Engineer: The target is the flagellar motor switch protein FliG from Bacillaceae: MKIFLCGSNQLSTFDRAEIKSFLHEYAHKHEIHILCYKTIESEVLRFFVENEHLASHLFIYTIQPLHTFTEEFQKVVSFLYEQGAYIRSFDHENAAIYRSIYVSFVKQIVEDMDLVICFYNGDKHTAIIPIDIAKEIQKDAIIYDLPGTQATKANETFEQKLRM

The starting nanobody, numbered sequentially along its chain, is: QVQLQESGGGLVQAGGSLRLSCAASGSISDIFAMGWYRQAPGKEREQVAGIFSGGRTAYADSVKGRFTISRDNDTVYLQMNSLKPEDTAVYYCAAIAQSSDDPRSWRIYWGQGTQVTVSS

This is the structural model for those sequences.
């Protein structure tokens, strides 16, 4: 099954553990599609770095060209690509990513998906935009409830390095 | 093909409880998830609860702590406690499954729905 994962971008330790546990159970059976823009991508990428034998199940999307990301993000994606992951950049070169642009790229991805899963902790309603898009185009979608949001030094450092 | 049959709906007083059941039958090769959706008059269908094949669960915010989803083989249950008039809706069972008749495609299957009415 082709599954698009999205959700809250500020993840607690418990939220990360839940996503990791989900991926341990399902990533070997399915395609995991992730748009690296203000979502759960840091935990998803970490999981596949730690489980590189599953990399061929990972499909990575970026709105802007890969070279616009931090050096560390580029190294992570390059490593995963070498392990068999797929990458697609939409190469949007404008400095600003307006909501309408974000929505258009999410829609392009979701049109090819079997299922959308949103890992949501209640922090920001913008995290469920892909669920609304899935409903509009009649794609199946699930909201997966996360335990809650907290900021940690590890989360902040990792997000800053990925510039999400 | 895959067929879903709901049961357990009805009329209940506010604060009461109901247990919904849904049995999946037919040519089933794999079930990714089962769940419950509801539709009140004049509203869009909304997710209530879901359970993945590994036993992970998800709930709508409006039902957390009151509703419990569980699964036994190809049957899913929804225990609804502390019912409110706002819970009045048609409840639909759903399954994301792969049929043995078409092993290359995944589909969502829907039950016919069961009415739940909560009186004040």
């Amino acid at each position: 099954m082709k599954i698009f994962l999205c959700g809250s971008n500020q993840l607690s330790t418990f939220d990360r553990a839940e996503i990791k546990s989900f991926l341990h159970e399902y990533a070997h059976k399915h395609e995991i599609h992730i748009l690296c823009y203000k979502t759960i991508e840091s935990e998803v990428l970490r999981f596949f770095v730690e489980n590189e034998h599953l990399a061929s199940h990972l499909f990575i999307y970026t709105i802007q060209p890969l070279h616009t990301f931090t050096e560390e993000f580029q190294k992570v994606v390059s490593f995963l690509y070498e392990q068999g992951a797929y990458i697609r950049s939409f190469d949007h070169e404008n400095a600003a990513i307006y909501r309408s642009i974000y929505v258009s790229f999410v829609k392009q991805i979701v049109e090819d998906m079997d299922l959308v899963i949103c890992f949501y902790n209640g922090d920001k309603h913008t995290a469920i935009i892909p669920i609304d898009i899935a409903k509009e185009i009649q794609k199946d979608a699930i909201i997966y409830d996360l335990p809650g949001t907290q900021a940690t030094k590890a989360n902040e450092t990792f997000e800053q390095k990925l510039r999400m | 093909q895959v067929q879903l049959q709901e049961s357990g709906g009805g009329l209940v007083q506010a604060g009461g409880s109901l247990r919904l059941s849904c049995a999946a039958s037919g040519s089933i090769s794999d079930i990714f998830a089962m769940g419950w959706y509801r539709q009140a008059p004049g509203k869009e269908r909304e997710q209530v609860a879901g359970i993945f094949s590994g036993g992970r669960t998800a709930y709508a915010d409006s039902v957390k702590g009151r509703f419990t989803i569980s699964r036994d083989n190809d049957t899913v249950y929804l225990q609804m406690n502390s019912l409110k008039p706002e819970d009045t809706a048609v409840y639909y069972c759903a399954a994301i499954a792969q049929s043995s008749d078409d092993p290359r495609s995944w589909r969502i299957y829907w039950g016919q729905g069961t009415q739940v009415t909560v009186s004040s």

Analyst: The structures and binding effects here, however plausible, are computed rather than measured.

Engineer: What does Phe52→Ile in the binder's CDR2 do?

Analyst: Predicted affinity is lower. Neither this candidate nor the starting design has a reliable placement on FliG, so contacts cannot explain the difference.

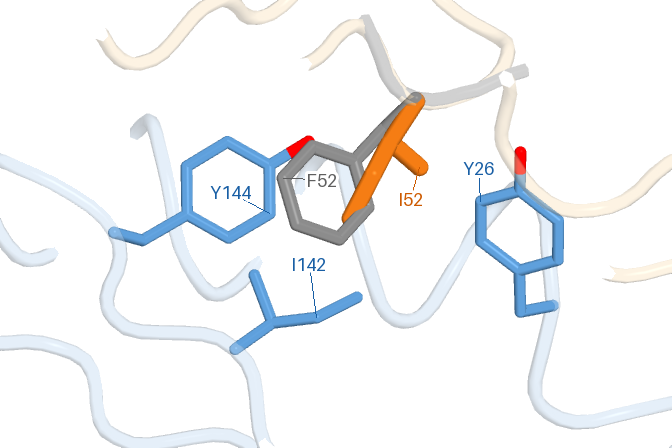
Phe52→Ile near target Tyr26, Ile142 and Tyr144, with the old binder overlaid on the new pose (old side chain gray, new orange, target blue). These views use one predicted model apiece and draw its polar contacts as dashes; the discussion ignores those that don't recur across predictions.

Engineer: And Phe32→Trp in CDR1?

Analyst: The calculation disfavors it. The binding pose remains uncertain with the larger ring, and the starting design stays the incumbent.

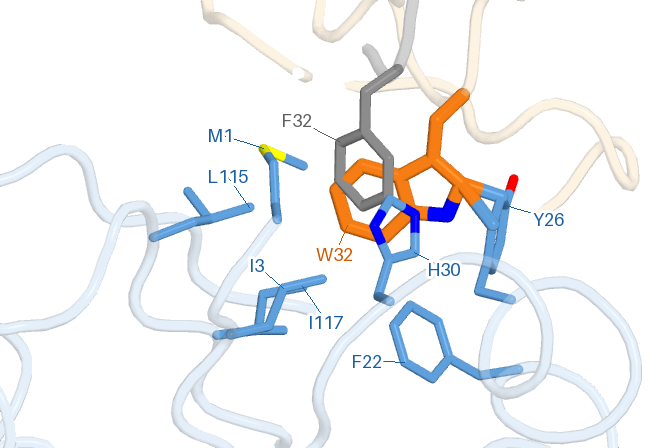
Phe32→Trp near target Met1, Tyr26 and Leu115.

Engineer: What about Arg56→His with Ala58→Tyr in CDR2?

Analyst: The pair is expected to enhance affinity greatly, and this candidate becomes the incumbent. A defined pose emerges: His56 hydrogen-bonds to target Ser21 and rests against Tyr144, while binder Tyr58 covers target Ile142. The rings plausibly bury nonpolar surface, though neither mutation can be credited alone.

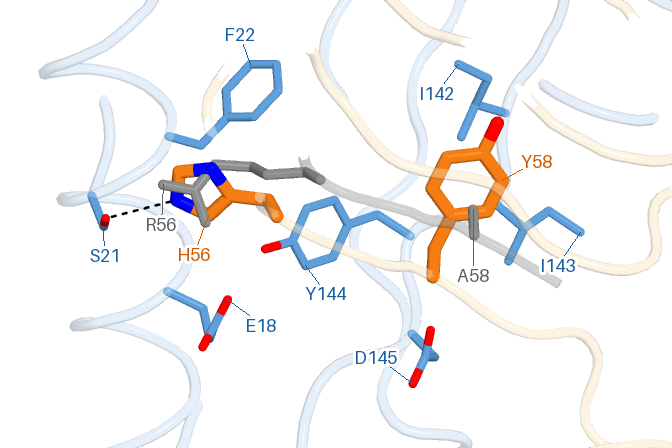
Arg56→His and Ala58→Tyr with target Ser21, Ile142 and Tyr144.

Engineer: How do Phe32→Leu, His56→Tyr and Ile96→Met fare?

Analyst: Predicted affinity is far lower. In the incumbent, Phe32 nestles among target Met1, Ile3, Tyr26, His30, Leu115 and Ile117, and CDR3's Ile96 meets target Met1 and Leu115. Reshaping that largely hydrophobic fit along with the His56 hydrogen bond leaves no dependable pose, and the blame cannot be divided.

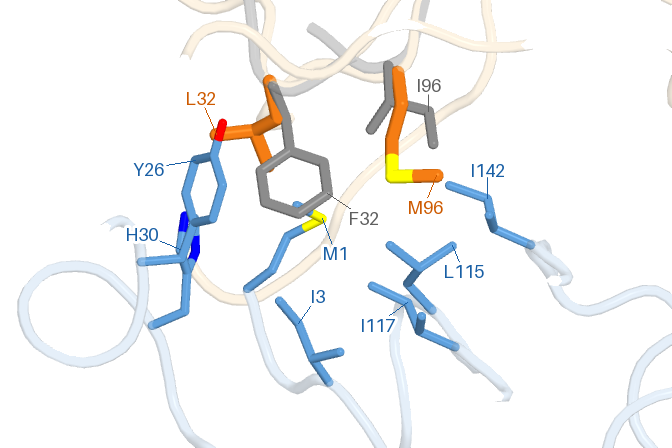
Phe32→Leu and Ile96→Met, overlaid on the earlier pose, near target Met1, Tyr26 and Leu115.

Engineer: What happens with Trp106→Leu in CDR3?

Analyst: This candidate is much less likely to bind, by the model. Trp106 lies against target Met1 and His30, and with leucine the placement becomes uncertain. The smaller side chain probably cannot replace the indole's broad face.

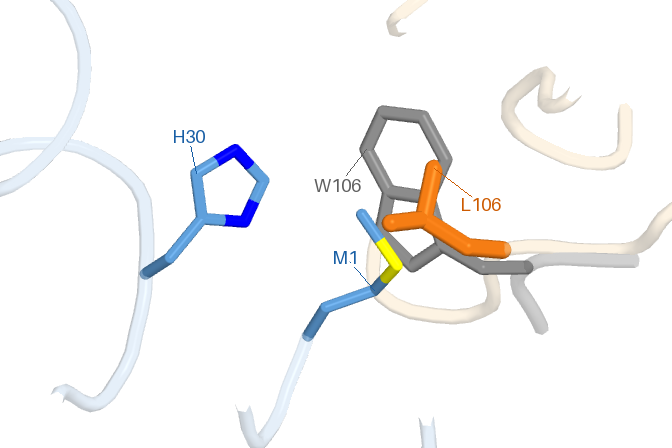
Trp106→Leu, overlaid on the earlier pose, beside target Met1 and His30.

Engineer: And Phe32→Tyr, Phe52→Trp and Tyr59→Asn together?

Analyst: They are strongly disfavored by the calculation. The incumbent's Phe52 sits among target Phe22, Tyr26, Ile117, Ile142 and Tyr144, and its Tyr59 makes a backbone hydrogen bond to target Asp145. The candidate has no clear pose. Extra bulk or polarity may suit the phenylalanine sites poorly, but Asn59 could also be responsible.

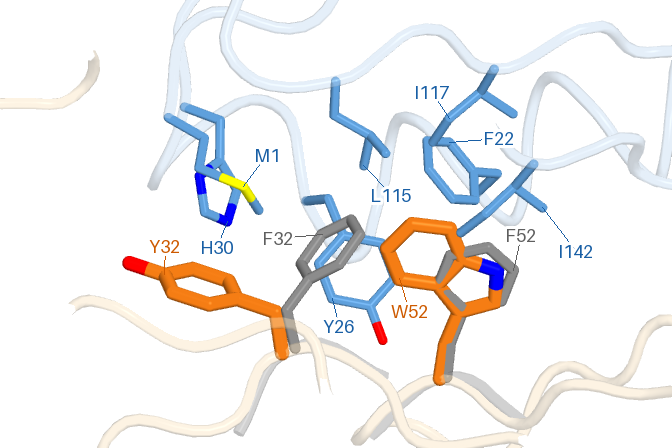
Phe32→Tyr and Phe52→Trp, overlaid on the earlier pose, near target Phe22, Tyr26 and Ile117.

Engineer: What does Tyr59→Leu do alone?

Analyst: It is expected to reduce affinity sharply. The backbone hydrogen bond to target Asp145 gives way to a glancing contact, although binder Tyr58 gains contact with target Ile143. The side chain at 59 may help position the backbone.

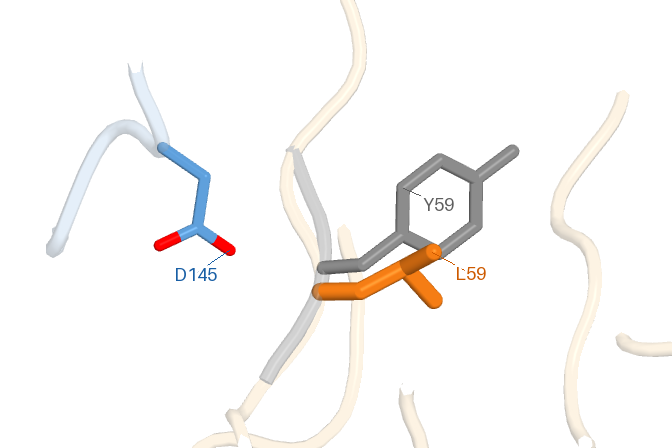
Tyr59→Leu beside target Asp145.

Engineer: And Thr57→Ala in CDR2?

Analyst: Predicted affinity is higher, so Ala57 is carried forward. Threonine only grazes target Tyr144 and Asp145, and alanine just brushes Asp145. These contacts do not explain the gain.

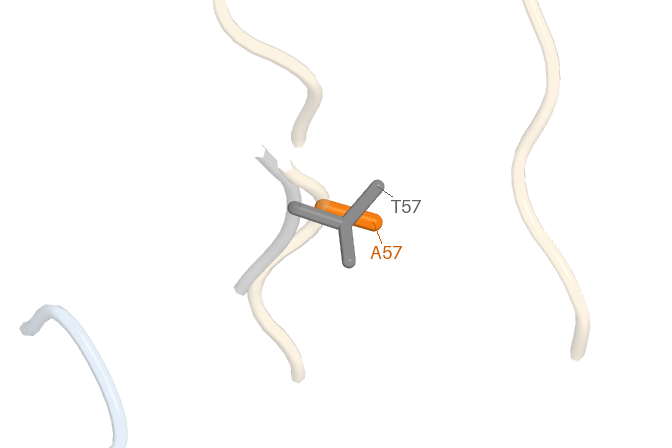
Thr57→Ala, with no target residue close enough to draw.

Engineer: What about Ile96→Leu with Ile108→Thr in CDR3?

Analyst: Predicted affinity is about the same, and the incumbent stays. Leu96 keeps the contacts with target Met1 and Leu115. Ile108 leans on target Asp140, whereas threonine hydrogen-bonds to it, apparently an even trade.

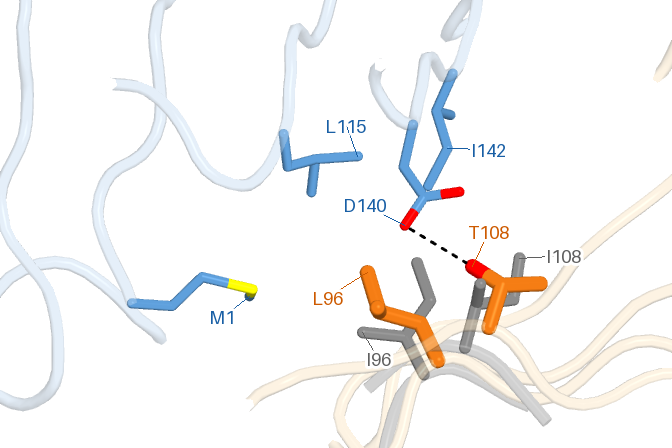
Ile96→Leu and Ile108→Thr with target Met1, Leu115 and Asp140.

Engineer: How about Ser29→Leu in CDR1, with Gln98→Arg and Pro103→Ser in CDR3?

Analyst: The calculation favors this candidate, and all three mutations join the incumbent. None of these positions touches FliG consistently, before or after. Binder His56 gains contact with target Phe22, so the effect may be indirect, but it cannot be assigned to one mutation.

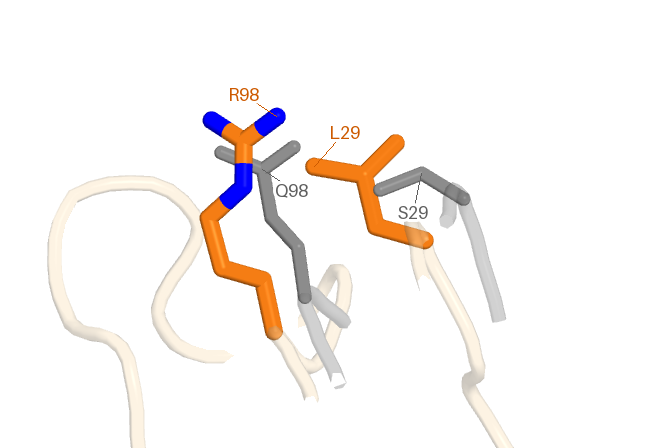
Ser29→Leu and Gln98→Arg, with no target residue close enough to draw.

Engineer: And Ile96→Leu by itself?

Analyst: Expected affinity is essentially unchanged, so Ile96 remains. Both isomers reach target Met1 and Leu115, suggesting that this patch accepts either branching pattern.

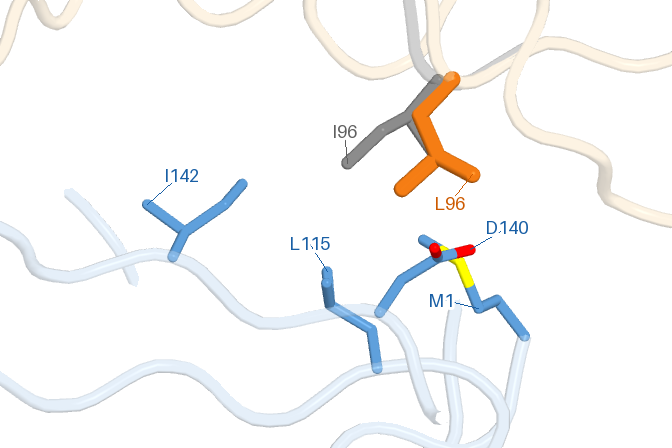
Ile96→Leu near target Met1 and Leu115.

Engineer: What follows from Tyr59→His with Ile96→Gly?

Analyst: Binding is far less likely, by the model, and the pose is no longer well defined. Glycine removes the side chain that meets target Met1 and Leu115 and may loosen CDR3. The change at 59, by target Asp145, could contribute too.

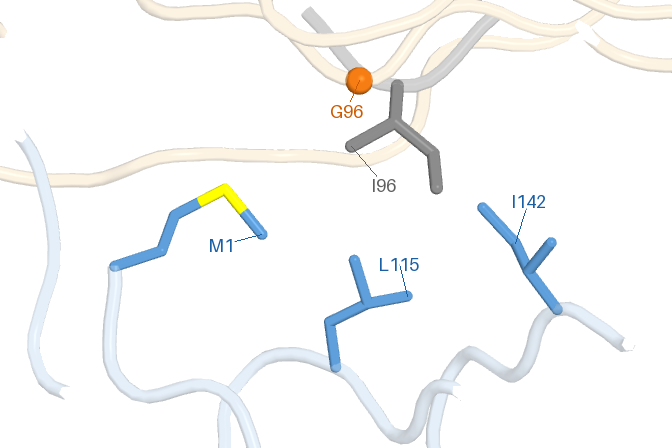
Ile96→Gly near target Met1, Leu115 and Ile142.

Engineer: Suppose Tyr59→His comes with Tyr58→Ile instead?

Analyst: That is expected to reduce affinity. His59 keeps the backbone hydrogen bond to target Asp145, but where Tyr58 touches target Ile142 and Tyr144, Ile58 reaches only Tyr144. Binder Phe52 also loses target Ile117, and binder His56 loses its hydrogen bond and packing with target Tyr26, suggesting that CDR2 shifts.

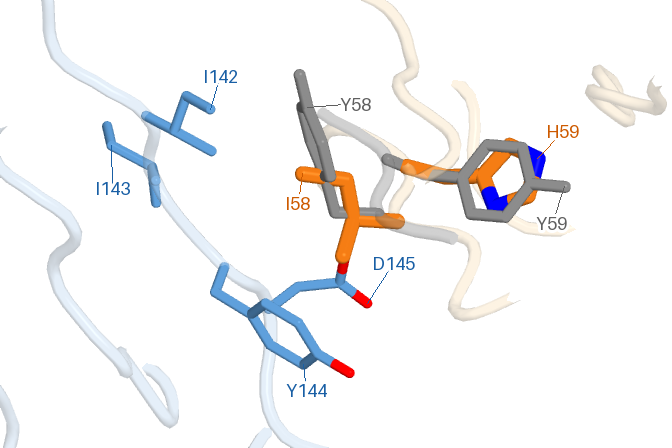
Tyr58→Ile and Tyr59→His along target Ile142 to Asp145.

Engineer: What about His56→Arg with Tyr58→Ala?

Analyst: Predicted affinity is much lower. The incumbent's His56 hydrogen-bonds to target Ser21 and Tyr26 and also lies against Phe22, Glu25 and Tyr144, bridging helix and strand. Restoring both starting residues leaves the placement unresolved, consistent with this pair anchoring CDR2.

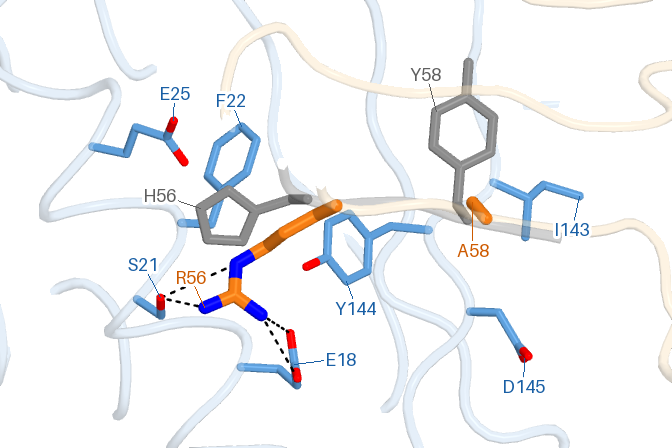
His56→Arg and Tyr58→Ala near target Ser21, Glu25 and Tyr144.

Engineer: And Tyr58→Ala with Ile108→Arg?

Analyst: The calculation heavily disfavors them, and no trustworthy pose remains despite His56. Alanine lacks the ring that covers target Ile142 and Tyr144. Arginine might in principle pair with target Asp140, but its own effect cannot be separated here.

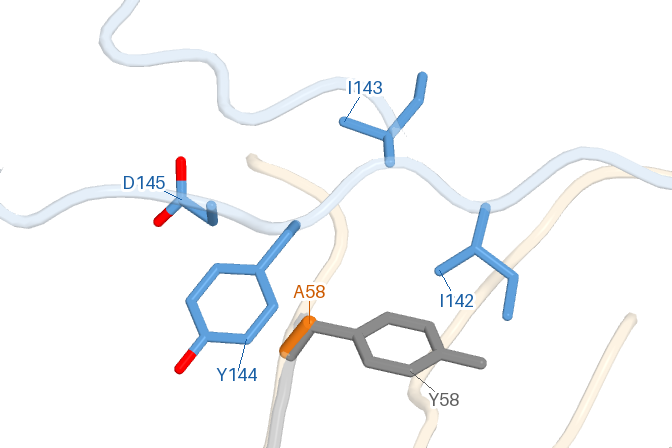
Tyr58→Ala near target Ile142 and Tyr144.

Engineer: What does Tyr58→Pro do?

Analyst: It is expected to reduce affinity greatly. Pro58 touches target Tyr144 and Asp145 but loses Ile142. Binder His56 and Tyr59 lose their hydrogen bonds to target Tyr26 and Asp145, respectively, and binder Asp61 approaches the like-charged Asp145. A new backbone hydrogen bond from binder Ser53 to target Tyr26 and contact between binder Ile96 and target Ile142 do not appear to compensate. Proline probably distorts the local backbone.

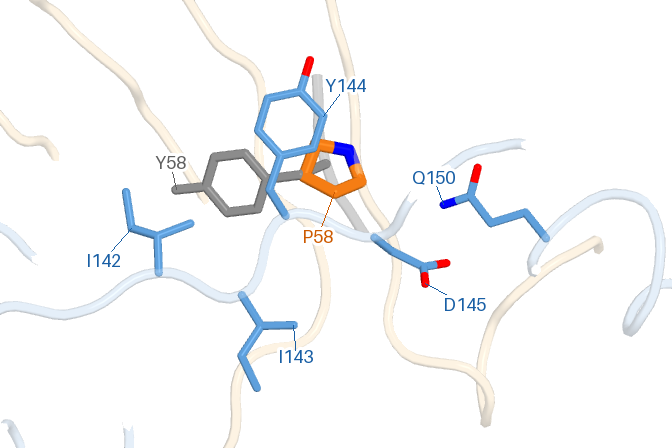
Tyr58→Pro near target Ile142, Tyr144 and Asp145.

Engineer: How do Phe32→Leu, Phe52→Glu and Tyr58→Phe fare?

Analyst: This candidate is far less likely to bind, by the model, and cannot be placed reliably. Glutamate would bring charge into the hydrophobic site around target Phe22 and Ile117, a likely penalty. The binder also loses the ring at 32 and the hydroxyl at 58, so no single cause is established.

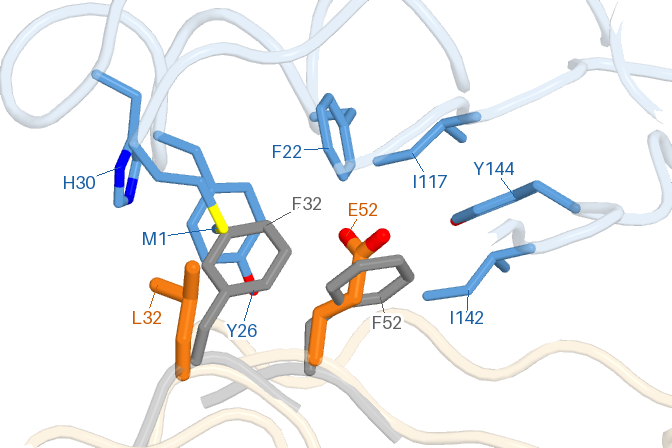
Phe32→Leu and Phe52→Glu, overlaid on the earlier pose, near target Phe22, Tyr26 and Ile117.

Engineer: Which design is best overall?

Analyst: The incumbent carrying Ser29→Leu, Arg56→His, Thr57→Ala, Ala58→Tyr, Gln98→Arg and Pro103→Ser, with a confident modelled interface and far higher predicted affinity than the start: QVQLQESGGGLVQAGGSLRLSCAASGSILDIFAMGWYRQAPGKEREQVAGIFSGGHAYYADSVKGRFTISRDNDTVYLQMNSLKPEDTAVYYCAAIARSSDDSRSWRIYWGQGTQVTVSS

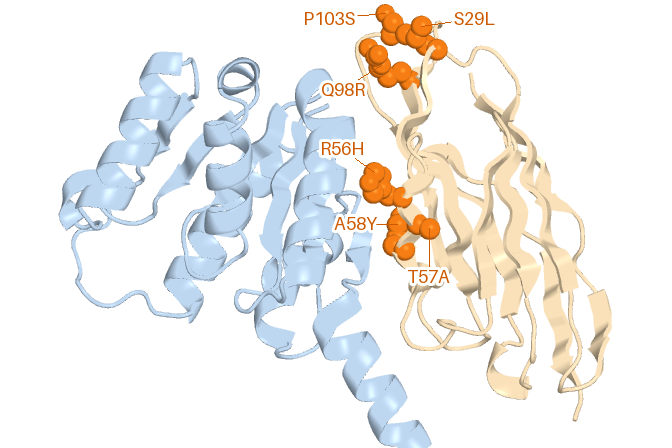
The final complex, with target pale blue, binder pale orange and side chains that differ from the start as orange spheres.

Engineer: What does this target want from a binder?

Analyst: The predictions favor aromatic side chains over FliG's hydrophobic helix and strand surface: binder Phe32 and Phe52 at the center, Tyr58 against target Ile142 and Tyr144, and binder Trp106 against target Met1 and His30. On the binder, His56 combines packing with hydrogen bonds, position 96 accepts isoleucine or leucine, and alanine is preferred to threonine at 57.

Polar contacts complete the modelled interface. Target Asp145 takes a backbone hydrogen bond from binder Tyr59 and a salt bridge from framework Lys64, while framework Gln47 hydrogen-bonds to the backbone of target Ile143. Beside target Asp140, binder position 108 appears to tolerate isoleucine or threonine.

The predictions argue against leucine at binder positions 59 or 106 and proline at 58. Less certainly, because those mutations come in combinations, they also disfavor charge at 52 and smaller side chains at 32, 58 or 96.